Mutational analysis of a minibinder against LppU

The target was the lipoprotein LppU from Mycobacteroides.

Target sequence: MSKAECGAPDDNYIVVQQTRNRDECVADVDYKFWSTTADGHEYAVCMDYHWIRDTCLSITKRDSHRVSCDDASQPGREKPVRLVVDTTSLSRCPDGGFAHPVRKFSVCTQTQK

Starting binder sequence: MKKYLILLIFEVKDGDEITYVASLFEFNKKLSRKEAEKFGEKRAKKLRKYYNVTRVQVLQKSDLNDN

A model of the two together, with the target as the first chain:
Amino acid sequence: MSKAECGAPDDNYIVVQQTRNRDECVADVDYKFWSTTADGHEYAVCMDYHWIRDTCLSITKRDSHRVSCDDASQPGREKPVRLVVDTTSLSRCPDGGFAHPVRKFSVCTQTQK
Amino acid sequence: MKKYLILLIFEVKDGDEITYVASLFEFNKKLSRKEAEKFGEKRAKKLRKYYNVTRVQVLQKSDLNDN
Repeated sequence: MSKAECGAPDDNYIVVQQTRNRDECVADVDYKFWSTTADGHEYAVCMDYHWIRDTCLSITKRDSHRVSCDDASQPGREKPVRLVVDTTSLSRCPDGGFAHPVRKFSVCTQTQK
Repeated sequence: MKKYLILLIFEVKDGDEITYVASLFEFNKKLSRKEAEKFGEKRAKKLRKYYNVTRVQVLQKSDLNDN
């Protein structure tokens, strides 16, 4: 993965699927987008948060974006701690995280202060 | 004027494998569609220096999620 240096984009998602219909997205993706073309055809992009070791995402109800873990001015800063496979829940994530019960993995995170 | 977001999708290669990464950017303020498109093109131009950009799309916020 390219570094988030000069000219780097905000790289807040990984694309899991690009589909014709949003209903084709696996149910546990972290985010999905859909749009309708002028001729009435739907297009959908199914996405997970792009967790990168030693970096943070600011995740709120409104948006998400890559931030410094130390930037106290940013709300909802989550740092990835560990990937847990073969689980449907956050029971192995003491500080919370993001469960994926269909694909059976969870990303444990730690909320920064 | 409306709230807009920009979706960019680009390829990141690791050996023979390609990962598709998305950048979803939301403006802090309401804009015209033309203004949002201009910023999207500017961001895409910078991104193309390093990556193959496969999608550039300007979105009204109401189009993003109905779950």

All structures were computed models, and all binding outcomes were predicted from them rather than measured.

In trial 1, Ala22Leu was predicted to weaken binding relative to the starting design, which remained the template (the best design so far). Ala22, in binder strand 2, formed backbone hydrogen bonds with target Asn12 and Tyr13 and rested against Tyr13. The mutant could not be placed reliably, suggesting that the paired strands left too little room for leucine.

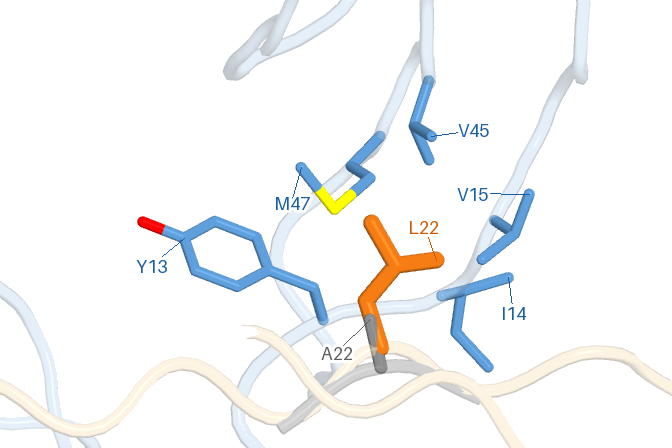
Ala22Leu overlaid on the earlier pose, with the old side chain in gray, the new one in orange and target residues, including Tyr13 and Val15, in blue. The close-ups each come from a single predicted structure, whose polar contacts are dashed; a bond that most other predictions lack is treated as absent in the text.

In trial 2, the Glu26Asn/Arg55Gln mutant looked like an improvement in the models. In strand 2, Glu26 had faced the like charge of target Asp63, whereas neutral Asn26 hydrogen-bonded to the backbone of target Arg62. In strand 3, position 55 exchanged packing against target Tyr43 for a hydrogen bond to target Gln18. Relief of repulsion plausibly helped, although neither mutation was tested alone. Both were carried forward.

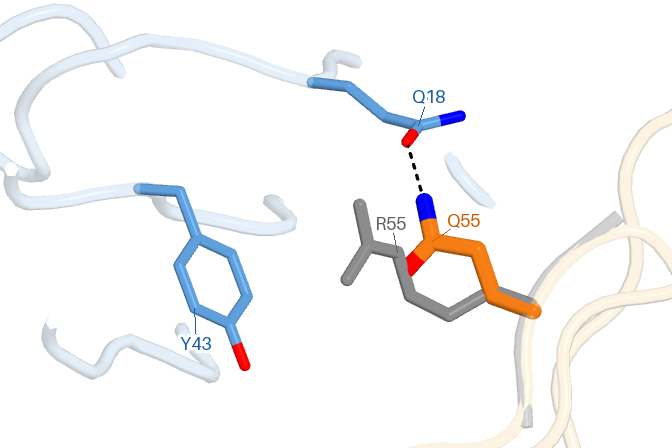
Arg55Gln with target Gln18 and Tyr43.

Following Val21Phe in trial 3, the target was expected to be bound less well than by the template. Val21, in strand 2, lay against target Asp11 and His50. Phenylalanine traded the Asp11 contact for target Ile14, and binder Ile9, Ala22 and Phe25 lost packing contacts. The ring may have unsettled its neighbors, and valine was retained.

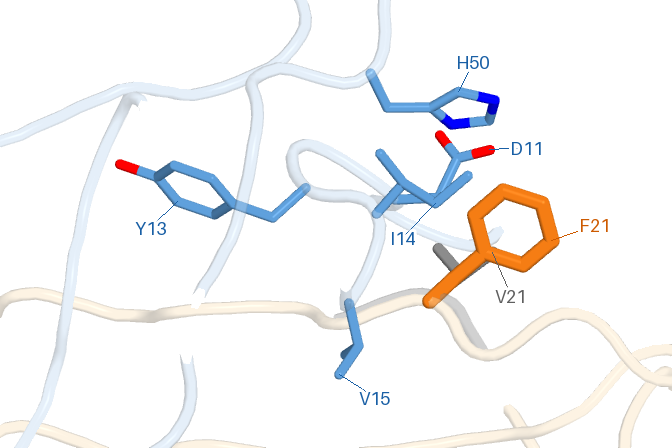
Val21Phe with target Asp11, Ile14 and His50.

Trial 4 introduced Tyr20Ile and Ala22Ile. Predicted affinity worsened greatly, and both were discarded. The original strand 2 residues made backbone hydrogen bonds to target Asn12, Tyr13 and Val15, whereas the mutant had no dependable binding orientation. Crowding at position 22 would agree with trial 1, but Tyr20Ile could also have contributed.

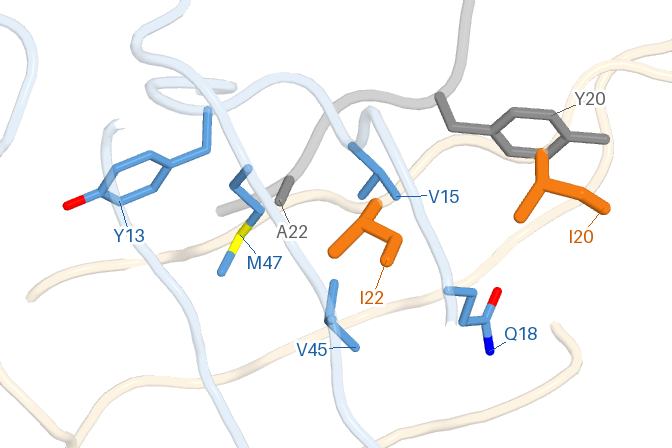
Tyr20Ile and Ala22Ile with target Tyr13, Val15 and Gln18.

Once Asn65Val was introduced in trial 5, the modeled binder became neither tighter nor weaker. Neither side chain at this helix 2 position engaged the target consistently, so the added hydrophobic surface apparently had no partner. The template was unchanged.

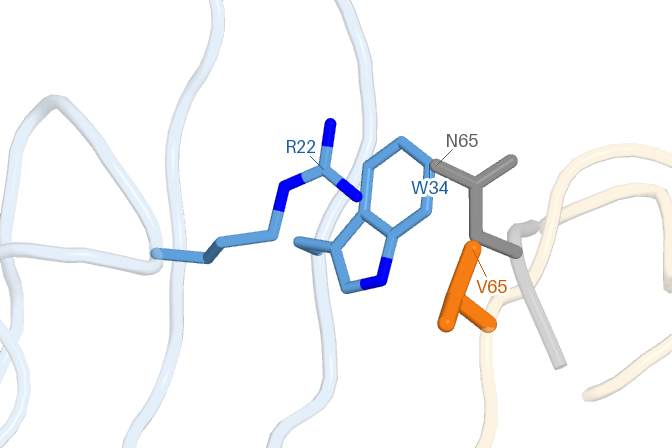
Asn65Val with target Arg22 and Trp34.

When Gln55Met was applied in trial 6, binding was predicted to strengthen. This strand 3 residue gave up its hydrogen bond to target Gln18 and settled against target Tyr43 and Val45. A flexible, nonpolar side chain probably gained more by covering this patch than glutamine had from a bond made in competition with water. The mutant became the template.

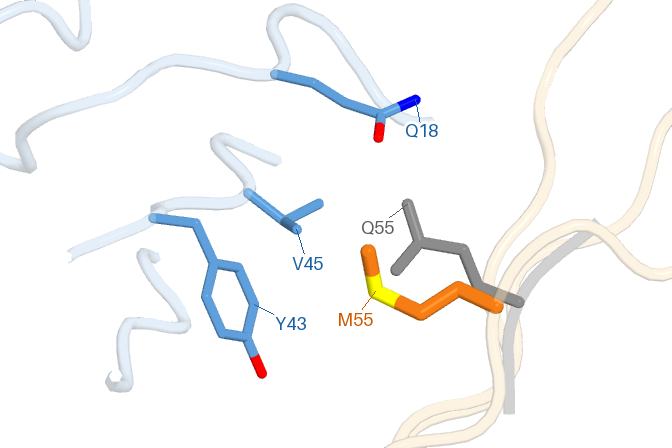
Gln55Met with target Gln18, Tyr43 and Val45.

In trial 7, the Leu7Phe/Asn26Glu mutant looked like a large step backward in predicted binding and was rejected. In strand 1, Phe7 met the same target residues as leucine: Phe33, Val45 and Met47. In strand 2, Glu26 forfeited the hydrogen bond to target Arg62 and returned a negative charge beside target Asp63. Renewed repulsion was a likely cause, though a poor fit of the larger ring could not be excluded.

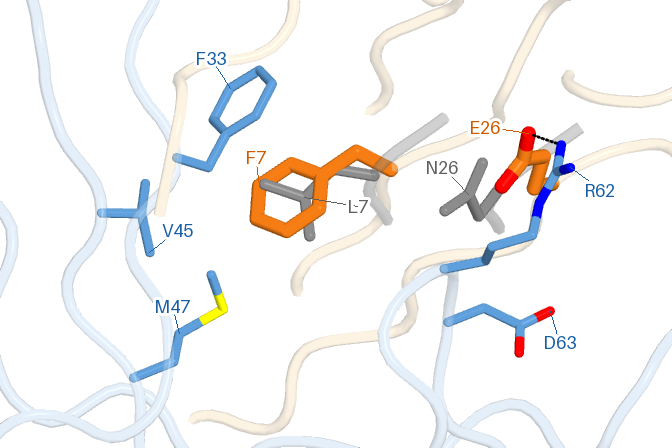
Leu7Phe and Asn26Glu with target Phe33, Val45, Met47, Arg62 and Asp63.

Following Ser23Leu and Leu24Pro in trial 8, computed binding was far worse than for the template, which was kept. In strand 2, Ser23 had hydrogen-bonded to the backbone of target Asp10. Leu24 had bonded through its backbone to target Asn12 and nestled among target Tyr13, Tyr31 and Phe33. No trustworthy complex emerged for the mutant. Leucine lacks serine's hydroxyl, and proline lacks a backbone NH and disrupts strands, so either could have been responsible.

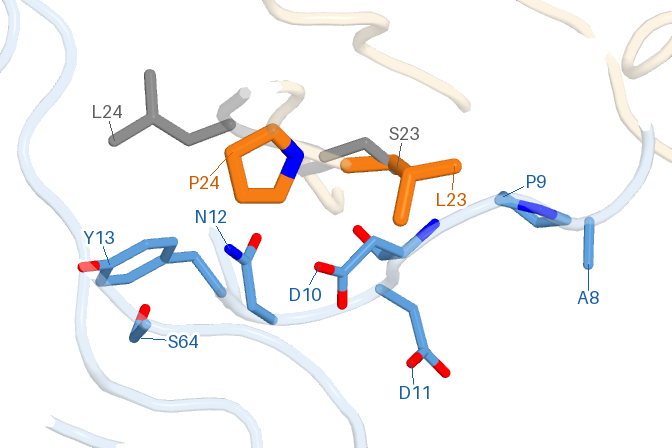
Ser23Leu and Leu24Pro overlaid on the earlier pose, with target Asp10, Asn12 and Tyr13.

Trial 9 introduced Val21Ile. Predicted affinity worsened, and valine again stayed. Isoleucine kept the strand 2 contacts with target Asp11 and His50 and added target Ile14, but binder Phe10 parted from target Pro9. Together with trial 3, this suggested that extra bulk at position 21 cost packing elsewhere.

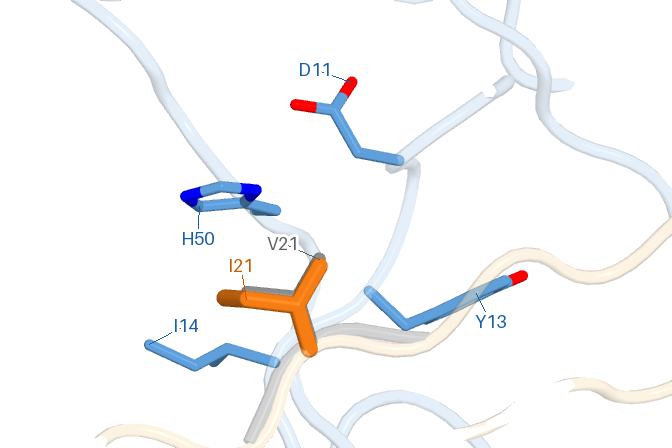
Val21Ile with target Asp11, Ile14 and His50.

Once Gln60Leu was introduced in trial 10, the design became a much tighter predicted binder and was adopted as the template. Gln60, in strand 3, had no persistent target contact, and leucine only grazed target Phe33, so direct contact did not explain the gain. The binder did shift: its Phe10 and Leu47 met target Asp10, and its Ser23 gained a hydrogen bond to target Asn12. Meanwhile, binder Phe10, Thr19 and Val21 left target Pro9, Ile14 and His50, respectively. The benefit may have come from this reseating.

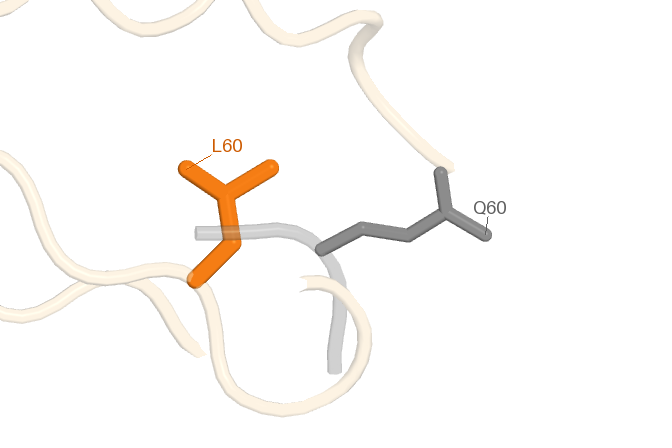
Gln60Leu, with the old binder overlaid on the new pose and no target residue near enough to draw.

When Lys61Gln and Asn65Lys were applied in trial 11, binding was expected to persist essentially unchanged. In helix 2, Lys61 had touched target Phe33 and Ser35 and hydrogen-bonded to the backbone of target Trp34; glutamine kept only the Phe33 contact. Lys65 merely brushed target Thr36, against which asparagine had rested. These contacts appeared dispensable, and neither mutation was adopted.

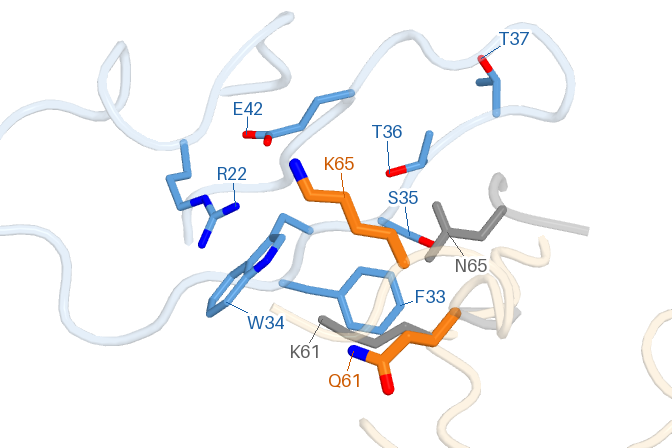
Lys61Gln and Asn65Lys with target Phe33, Trp34, Ser35 and Thr36.

In trial 12, the Phe10Met mutant looked like a major setback in the models and was dropped. This strand 1 residue moved from target Asp10 to Asp11 as the pose shifted. Binder Ile9 lost its packing against target Val15 and Val45, although binder Leu24 and Tyr51 gained contacts. The rigid aromatic ring may have held the sheet in a position that flexible methionine could not maintain.

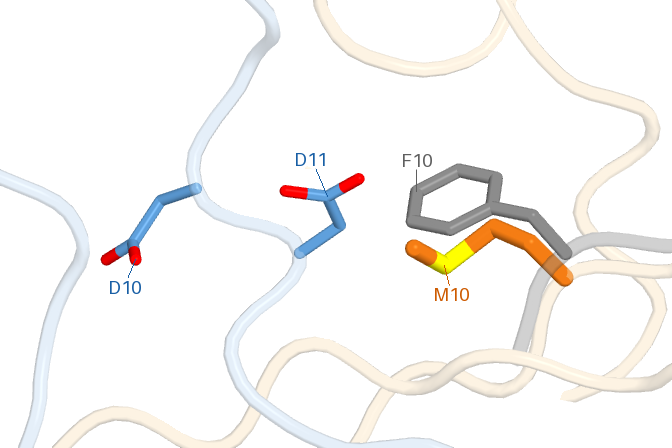
Phe10Met with target Asp10 and Asp11.

Following Lys3Asn in trial 13, the target was predicted to be bound about as well as by the template, which was retained. This loop position made no lasting contact in either form, so its charge probably mattered little.

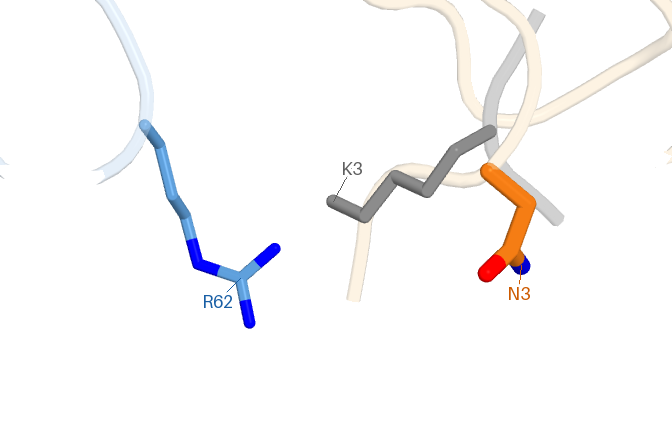
Lys3Asn with target Arg62.

Trial 14 introduced Tyr20Leu and Leu64Arg. Computed affinity worsened, and neither was kept. In strand 2, Leu20 preserved the backbone bond and packing with target Val15. In helix 2, Arg64 hydrogen-bonded to target Tyr31, where leucine had lacked a stable partner. The binder shifted, however, and despite some new contacts its Phe10 and Ser23 lost packing against target Asp10, while Ser23 lost its bond to target Asn12. These losses may have outweighed the gains, but could not be assigned to either mutation.

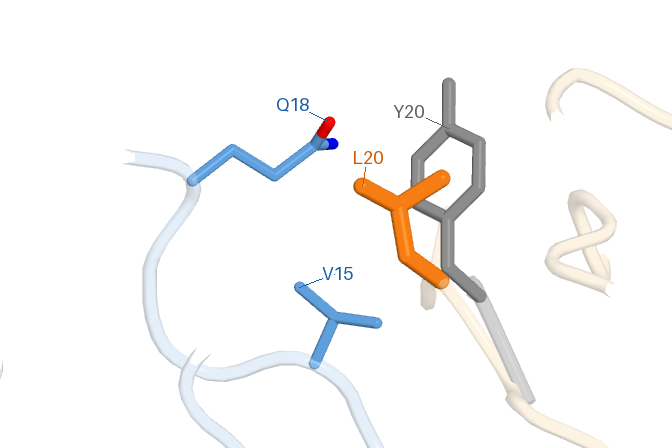
Tyr20Leu with target Val15 and Gln18.

Once Ser23Phe and Leu59Phe were introduced in trial 15, the modeled binder became much weaker, and the template stood. In strand 2, Phe23 gave up serine's hydrogen bonds to target Asp10 and Asn12 and only skimmed that region. Binder Phe10, Phe25 and Leu47 also separated from target Asp10. In strand 3, Phe59 retained leucine's contacts with target Phe33 and Tyr43. Position 23 was thus the likelier cause, although it was not isolated.

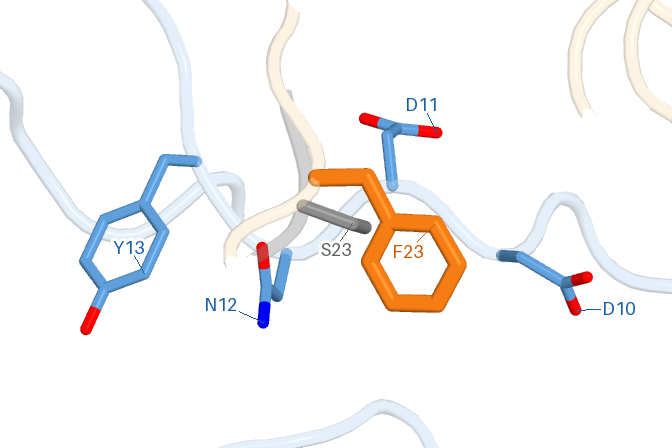
Ser23Phe with target Asp10, Asp11 and Asn12.

When Leu24Val was applied in trial 16, predicted binding stayed about the same. Leu24, in strand 2, reached target Tyr31, Phe33 and Asp63, whereas the shorter valine reached only Tyr31. Valine's preference for strands may have offset the reduced packing. Leucine was retained.

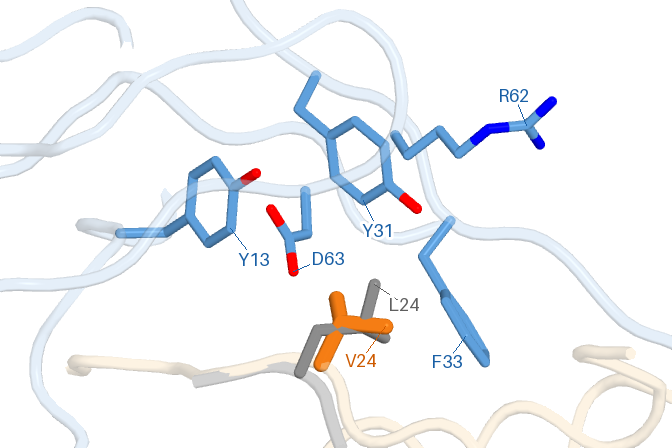
Leu24Val with target Tyr31, Phe33 and Asp63.

In trial 17, the Leu64Ile mutant looked roughly equivalent to the template in the models and was not adopted. Isoleucine brought this previously unengaged helix 2 position against target Thr36 and Thr37, while binder Leu47 lost contact with target Asp10. The changes were either minor or canceled out.

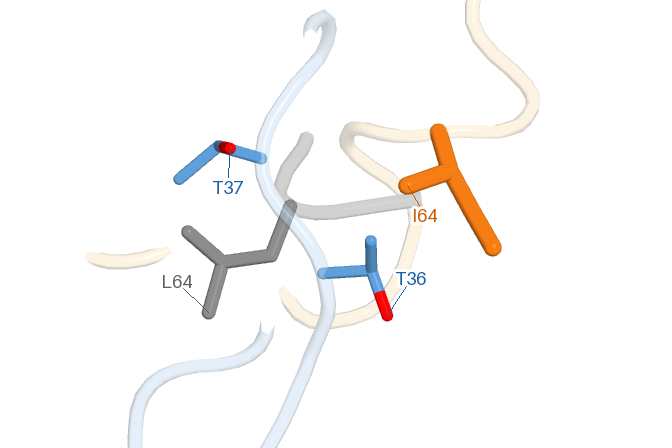
Leu64Ile with target Thr36 and Thr37, the old binder overlaid on the new pose.

Following Leu47Arg in trial 18, the target was expected to be bound far worse than by the template, and leucine was kept. Leu47, in helix 1, had covered target Pro9 and Asp10. Arginine instead formed a salt bridge with target Asp11, but the pose moved. Binder Phe10 left target Asp10, and hydrogen bonds from binder Ser23 to target Asn12 and from binder Tyr50 to target Gly7 were lost. An ion pair apparently could not replace a close fit against this acidic loop.

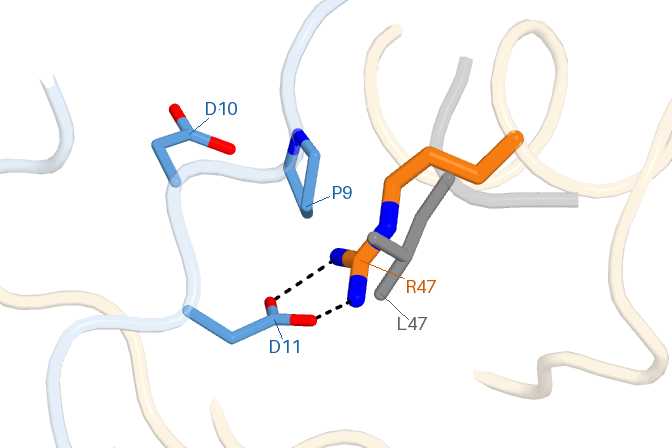
Leu47Arg with target Pro9, Asp10 and Asp11.

The best design overall was that of trial 10. It carried Glu26Asn, Arg55Met and Gln60Leu and was predicted to bind far better than the starting design, with a confidently modeled interface.

Final binder sequence: MKKYLILLIFEVKDGDEITYVASLFNFNKKLSRKEAEKFGEKRAKKLRKYYNVTMVQVLLKSDLNDN

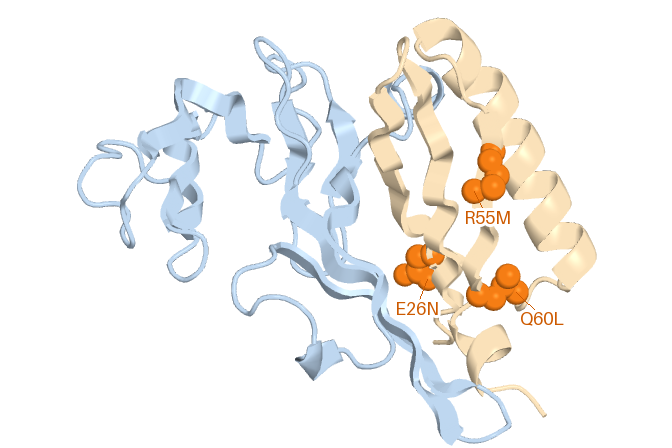
The final complex, with the target in pale blue, the binder in pale orange and the side chains changed from the start as orange spheres.

The predictions favored a binder whose strand 2 paired with target Asn12, Tyr13 and Val15 through the backbones of Tyr20 and Ala22, with compact valine at 21 and alanine at 22. Around the target's Pro9 to Asp11 loop, they favored a small hydrogen-bonding residue at binder position 23, an aromatic ring at 10 and nonpolar leucine at 47, supported by binder Phe25, Arg43, Tyr50 and Tyr51. Aliphatic residues at binder positions 7, 9, 24 and 59 covered the target's hydrophobic face around Phe33 and Val45. Neutral Asn26 and nonpolar Met55 and Leu60 were also favored in the binder, although none was a main contact in the final pose. The models argued against extra bulk at 21 or 22, methionine at 10 and arginine at 47, and, on the evidence of paired mutations only, against large residues at 23, proline at 24 and an acid at 26. Binder positions 3, 61 and 65 appeared tolerant of the changes tried.